# Mutating a nanobody against a DUF2258 protein

The target is a DUF2258 domain-containing protein from the TACK group.

Target sequence: MPVQRFSLSLTCKGAIFKAKRWFYATFYSRASDNVKELNKKAWAEFSRKIIEQVNSRGAADKPARLAIEYEVGPNQEFKPISAHVEVFEMKSIDSFKVPAPGVEPEEKAKLTAELEALIRKAKESGLSLEELLKQLRTS

Starting nanobody, numbered sequentially along the chain: EVQLVESGGGLVQTGDSLRLSCAASGSISDIDETAWFRQAPGKQRELVARVDFDDDKSYADFAKVRFTISRDTAKQTVYLQMSSLRPEDTAVYYCAVDADANPYWGQGTQVTVSS

Here is the predicted structure of the unmutated complex.
Amino acid sequence: MPVQRFSLSLTCKGAIFKAKRWFYATFYSRASDNVKELNKKAWAEFSRKIIEQVNSRGAADKPARLAIEYEVGPNQEFKPISAHVEVFEMKSIDSFKVPAPGVEPEEKAKLTAELEALIRKAKESGLSLEELLKQLRTS
Amino acid sequence: EVQLVESGGGLVQTGDSLRLSCAASGSISDIDETAWFRQAPGKQRELVARVDFDDDKSYADFAKVRFTISRDTAKQTVYLQMSSLRPEDTAVYYCAVDADANPYWGQGTQVTVSS
Repeated sequence: MPVQRFSLSLTCKGAIFKAKRWFYATFYSRASDNVKELNKKAWAEFSRKIIEQVNSRGAADKPARLAIEYEVGPNQEFKPISAHVEVFEMKSIDSFKVPAPGVEPEEKAKLTAELEALIRKAKESGLSLEELLKQLRTS
Repeated sequence: EVQLVESGGGLVQTGDSLRLSCAASGSISDIDETAWFRQAPGKQRELVARVDFDDDKSYADFAKVRFTISRDTAKQTVYLQMSSLRPEDTAVYYCAVDADANPYWGQGTQVTVSS
């Protein structure tokens, strides 16, 4: 039983669009006038059902990959069997900065953190912040 | 190598409008679909709007009334017109192009909407 697979698309509608292009290339452009209208009707009913299911599942706006199982009739009729819709989410799993070579991490921020720690220790010990500042100035 | 470059983001006030642009640095053939996505801090990236080769357009529910996707095929540029902006629209906005099963993504442009 033939299965047509399509690549990952940005949205479910994009996935259905890829399948639509394949359908018209395969079952419409080369078919006789009678068969092409029959095939167009079969595609329209099938694709409408896929869209309805995608919408009811809240999946329309999500990345997706589509596969279509089908048969071909003796006069090249398009006979869809099923659509397999794989739905994905884009999720950030990490975020970090890499400084350029020779760019130091904020050295002032490091010194500020050390100063804040010293100030905290002074307050815990009952030492005057004013006294500590005098000591730094006389160094 | 072809890159997508977003522009037009910035800091605006509630109720303002912005127009985002996404331009390709080179030629991309066989484009099936172009889309705008957004991602706010701590949230997943979500679709804003898409347009396919047949010019069929779709919008996320939050965007249906306030945002419009359009394209200039001659310039290989896609636009997102955003109107009636709200603080909830604050996010990094990304454009994406699906060409022959190879997605291209821009680096994003920040949109910040203050109350």

All structures and binding outcomes here are computed predictions, not measurements.

## Round 1

Suppose we can only afford variants that improve on the parent, our best design so far. Does D32W+R50T qualify?

Result: It doesn't; predicted binding falls sharply. In the parent, D32 in CDR1 lies against target F17 and K18 and forms a salt bridge with R21, while R50 in CDR2 rests on target T11 and K13. The variant has no reliable pose, so we cannot tell which change is responsible.

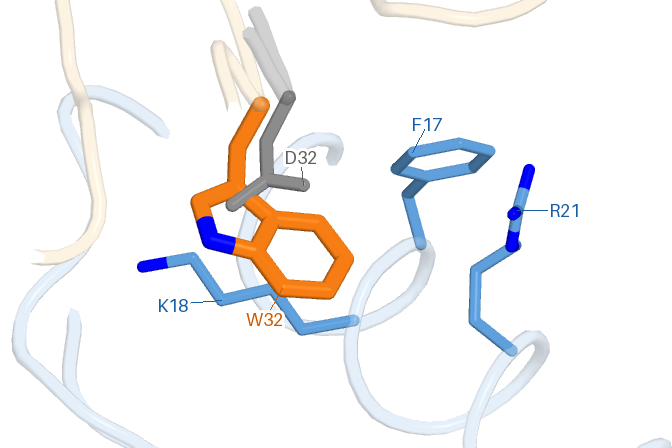
D32W near target F17, K18 and R21, with old side chains gray, new ones orange and target residues blue. These views use one predicted model apiece and draw its polar contacts as dashes; only those that persist from model to model count as bonds in the text.

## Round 2

Imagine a binder that differs from the parent only by D32E+D98N. How would its affinity compare?

Result: Predicted affinity is much lower. The longer E32 forms salt bridges with both target K18 and R21. In CDR3, however, neutral N98 gives up the aspartate's salt bridge to K18 and hydrogen bonds to the target's L10 backbone. Binder Q44 also loses its hydrogen bond to target E89. The new contacts apparently cannot replace the old.

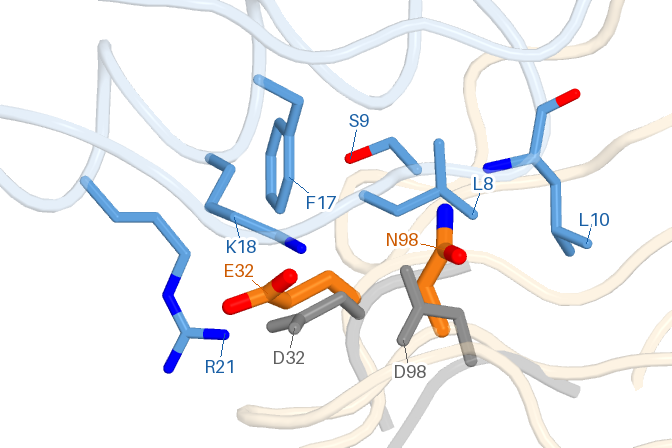
D32E+D98N with target L10, F17, K18 and R21.

## Round 3

What is the net effect of E33L+D52L on binding?

Result: A large predicted loss. The parent's E33, in CDR1, touches target L10 and hydrogen bonds to T11, while D52, in CDR2, sits against target F17. Leucine might seem a natural partner for L10 or F17, but its side chain cannot hydrogen bond, and the model finds no convincing placement for this variant.

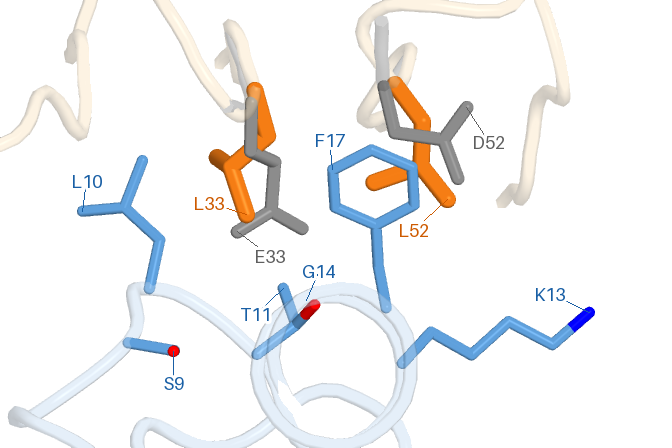
E33L+D52L laid onto the parent's pose, near target L10, T11 and F17.

## Round 4

Is D52W+D98W a tighter or a looser binder than the parent?

Result: Far looser, by prediction. Two small acids become the bulkiest residue, one beside target F17 and the other where the parent pairs with target K18. Crowding and lost charge are both plausible causes, but the pose is too uncertain to say.

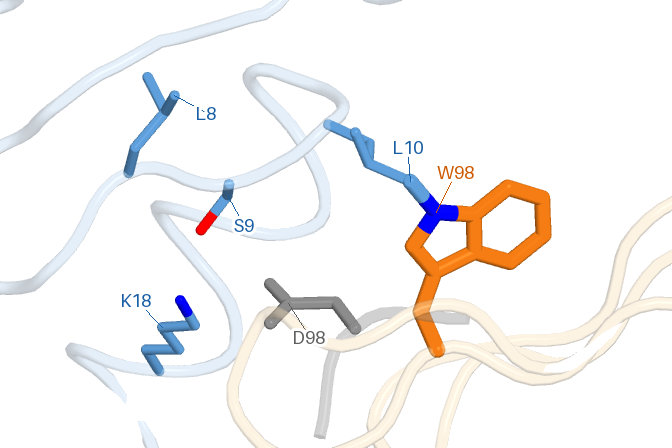
D98W with target L8, S9, L10 and K18.

## Round 5

True or false: T34M+F53G would outperform the parent.

Result: True, it is predicted to bind better, and both mutations carry forward. Position 34 in CDR1 has no consistent target contact before or after. In CDR2, F53 leans on target F17, whereas G53 only grazes it. The contacts do not explain the gain; glycine may let the loop settle more comfortably, or methionine may help within the nanobody.

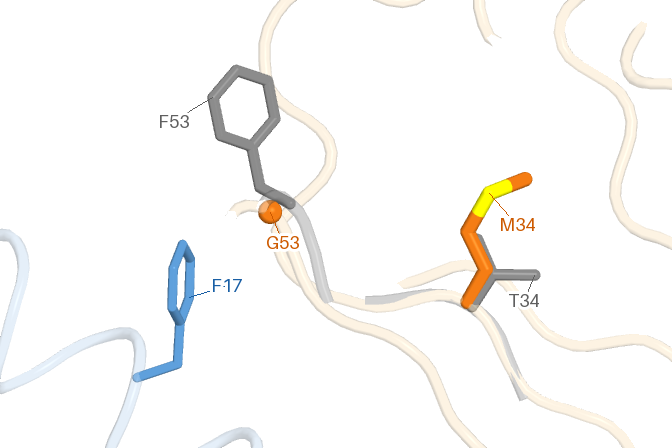
T34M+F53G with target F17.

## Round 6

Would E33Y+S58G help or hurt the interaction?

Result: It hurts badly in the prediction, leaving no dependable pose. In the current parent, E33 hydrogen bonds to target T11 and the G14 backbone, and S58 in CDR2 hydrogen bonds to target K13. A bulky ring and a missing side chain probably cannot sustain that polar network.

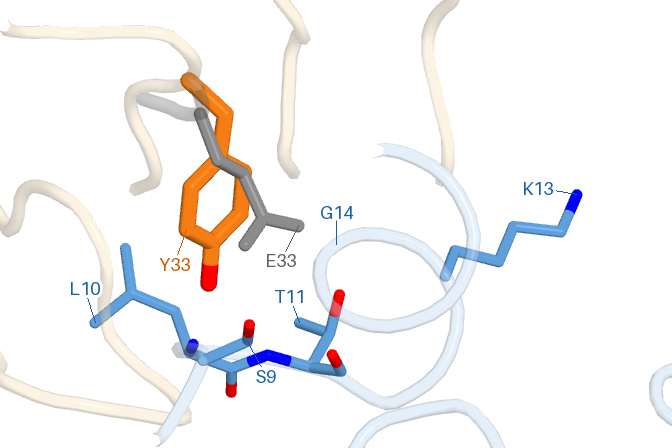
E33Y laid onto the parent's pose, near target L10, T11 and G14.

## Round 7

If only improvements are worth keeping, does G53Y+D54F qualify?

Result: It doesn't; predicted binding drops steeply. Both new CDR2 rings contact target F17, but replacing D54 removes its salt bridge to target K20. Binder D30 gains a salt bridge to target R21, and binder A101 a backbone hydrogen bond to target S7, without rescuing the design. More aromatic contact with F17 is no guarantee of improvement.

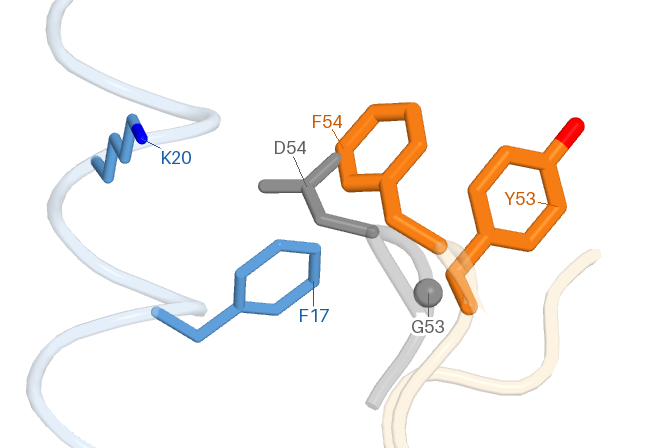
G53Y+D54F with target F17 and K20.

## Round 8

Picture the parent with just D32Y+P103L. How would its affinity compare?

Result: Predicted affinity is higher, and this becomes the parent. Y32 trades the salt bridge to target R21 for packing against F17, K18 and R21; a ring can lie along the hydrocarbon stems of lysine and arginine. In CDR3, P103 had no regular contact, while L103 reaches target L8 and L10. Either addition, or both, could explain the gain.

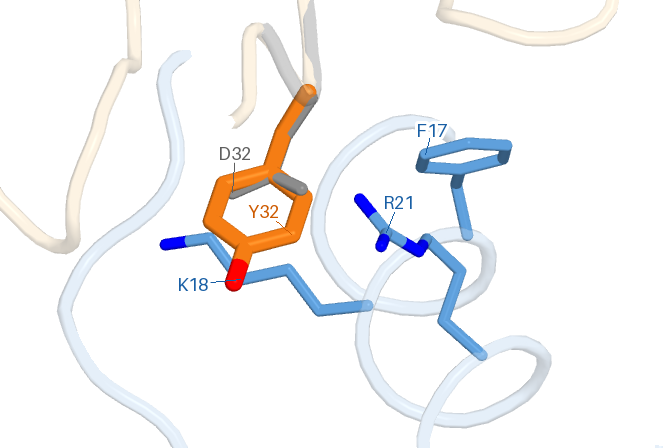
D32Y with target F17, K18 and R21, the old binder laid onto the new pose.

## Round 9

What net effect does A101S+L103F have on binding?

Result: Essentially none is predicted, so the parent stays. In CDR3, S101 turns a glancing contact with target S7 into a hydrogen bond, and F103 covers target S9 as well as L8 and L10. Binder D56 gains a salt bridge to target K13. But binder E33, F37 and W105 all lose contact with L10, so gains and losses may cancel.

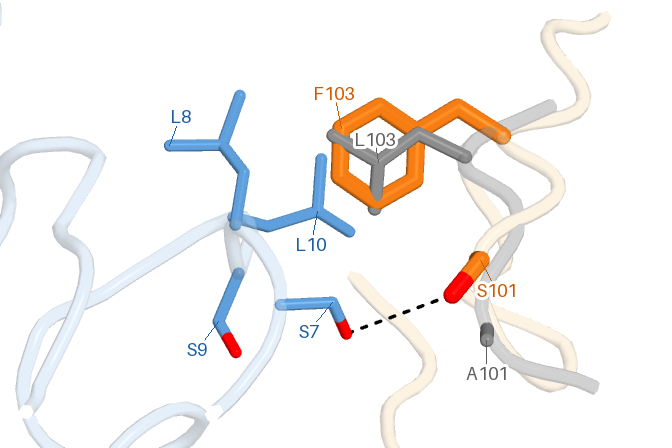
A101S+L103F with target S7, L8, S9 and L10.

## Round 10

Does D52T+D54E bind more tightly or more loosely than the parent?

Result: Much more loosely, according to the model. Both binder positions still touch target F17, but E54 does not reproduce the salt bridge to target K20, despite keeping the charge. Side-chain length may matter here, though losing the acid at 52 could also contribute.

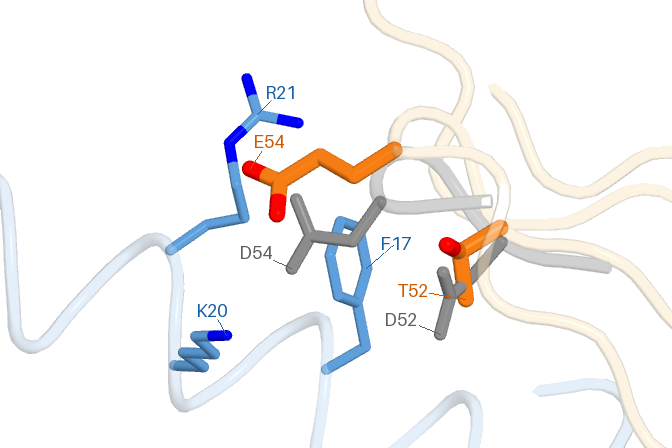
D52T+D54E with target F17, K20 and R21.

## Round 11

True or false: E33D+S58Y would beat the parent.

Result: False, it is predicted to fall far short. The shorter D33 keeps the hydrogen bond to target T11 but no longer packs against that residue. Y58 abandons the hydrogen bond to target K13 and rests on target A60 and D61. Although binder D56 picks up K13 in a salt bridge, the original arrangement seems to fit better.

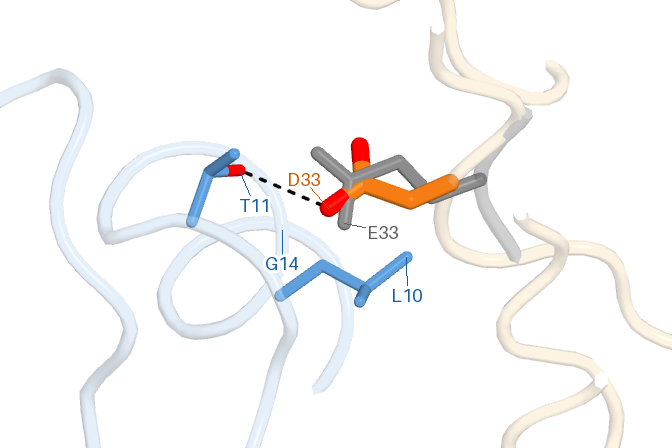
E33D with target L10, T11 and G14, the old binder laid onto the new pose.

## Round 12

Does E33L+A96L help or hurt?

Result: It hurts predicted binding greatly, and no credible pose emerges. Binder E33 and A96, the latter in CDR3, both contact target L10 in the parent. Leucine at 33 again removes the group that hydrogen bonds to target T11, and a larger residue at 96 may crowd L10.

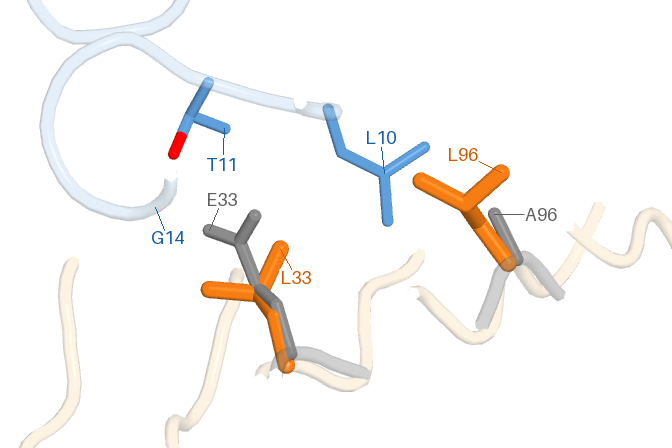
E33L+A96L laid onto the parent's pose, near target L10, T11 and G14.

## Round 13

On a budget that covers only better binders, does A35T+Y59N make the cut?

Result: It doesn't; predicted binding goes down. In CDR1, T35 presses on target L10, which alanine only brushed, while in CDR2, N59 loses tyrosine's faint contact with target D61. Binder E33 and A96 lose L10, and binder R50 loses target T11. The added bulk at 35 may displace more packing than it supplies.

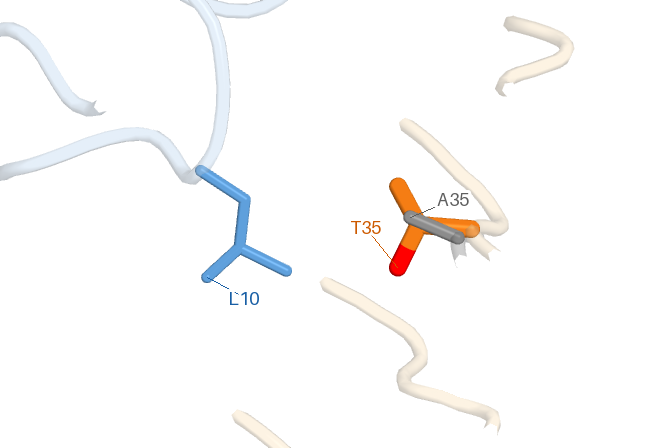
A35T with target L10.

## Round 14

Imagine changing the parent only by D30Y+A101N. Where would its affinity stand?

Result: Higher, by prediction, and both mutations are kept. In CDR1, D30 offered a salt bridge to target R21; Y30 packs against F17 and R21 and hydrogen bonds to the arginine. N101 hydrogen bonds to target S7 and K18, where alanine scarcely reached S7. Binder L103 adds target S9, though D98 loses target L10. Both new side chains appear well matched, so the credit cannot be divided.

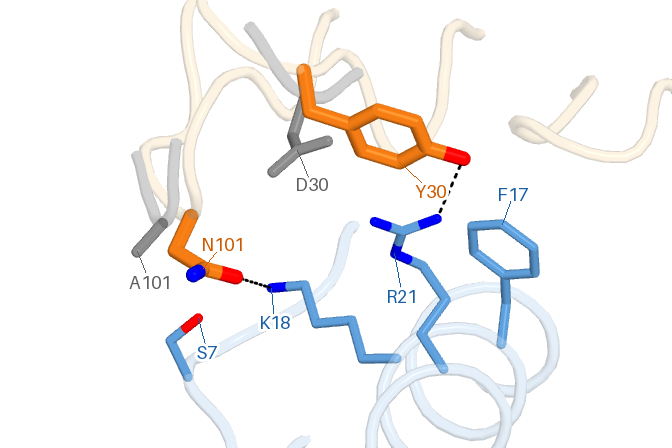
D30Y+A101N with target S7, F17, K18 and R21.

## Round 15

What does D54S+L103V do to binding overall?

Result: A net loss is predicted. S54 loses the salt bridge to target K20 and hardly reaches F17. The shorter V103 keeps target L10 but lets go of L8 and S9. Binder D98 regains L10, while N101 loses its bond to target K18. Both replacements seem too small for these sites.

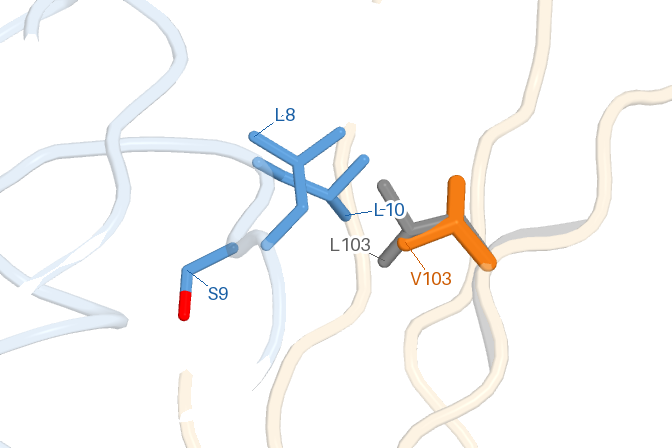
L103V with target L8, S9 and L10.

## Round 16

Next to the parent, is D54V+D98T tighter or looser?

Result: It is predicted to be far looser. V54 still touches target F17, and T98 skims target L8, S9 and L10, but the salt bridges to K20 and K18 are gone. Binder N101 also loses both hydrogen bonds, suggesting that D98 helps hold CDR3 in place.

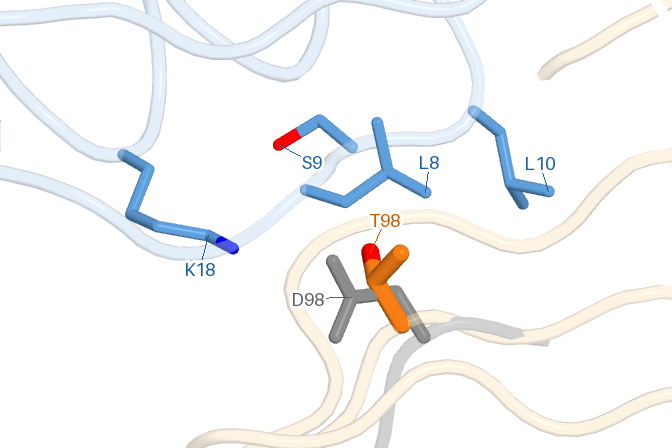
D98T with target L8, S9, L10 and K18.

## Round 17

True or false: Y30R+D52E would bind better than the parent.

Result: False, it is expected to underperform. R30 loses tyrosine's packing and hydrogen bond, barely meeting target R21, whose like charge may repel it. E52 still contacts target F17, but hydrogen bonds from binder S58 to target K13 and from binder N101 to target K18 disappear.

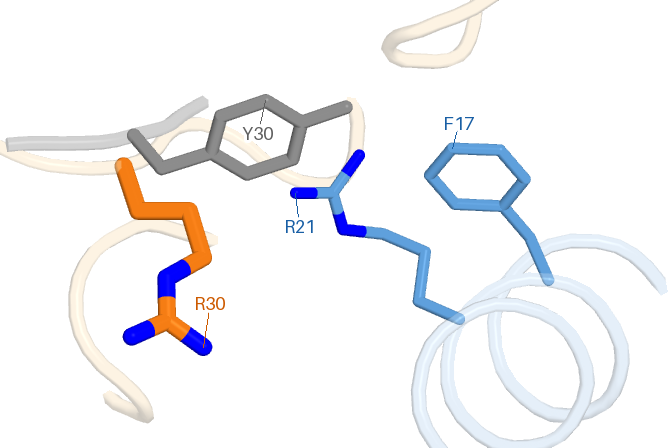
Y30R with target F17 and R21.

## What the target asks of a binder

The best design comes from round 14 and carries D30Y+D32Y+T34M+F53G+A101N+P103L. It is predicted to bind far better than the start, with a confidently modelled interface.

Final sequence: EVQLVESGGGLVQTGDSLRLSCAASGSISYIYEMAWFRQAPGKQRELVARVDGDDDKSYADFAKVRFTISRDTAKQTVYLQMSSLRPEDTAVYYCAVDADNNLYWGQGTQVTVSS

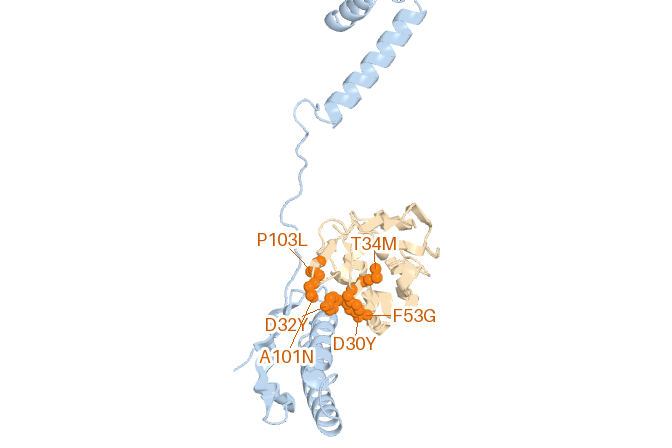
The final complex, with the target pale blue, the binder pale orange and side chains that differ from the start as orange spheres.

Because mutations came in pairs, the lessons for individual positions are inferences. Against the target helix bearing F17, K18 and R21, the predictions favor tyrosines at binder positions 30 and 32, with glycine at nearby 53. At the target's L8 to L10 loop, they favor a sizeable hydrophobic residue at 103, leucine or perhaps phenylalanine, with small alanines at 35 and 96. The unchanged framework residues F37, R45 and W105 cover target M90.

The predictions also favor specific polar partners: binder E33 for target T11, S58 for K13, D54 for K20, D98 for K18, and N101 for S7 and K18, along with R50 against T11 and K13 and D52 beside F17. Avoid extra bulk at 35 or 96, a positive charge at 30, and replacing the acids at 33, 52, 54 or 98. Every variant that altered one of those four fared worse in the predictions, even when it kept the charge.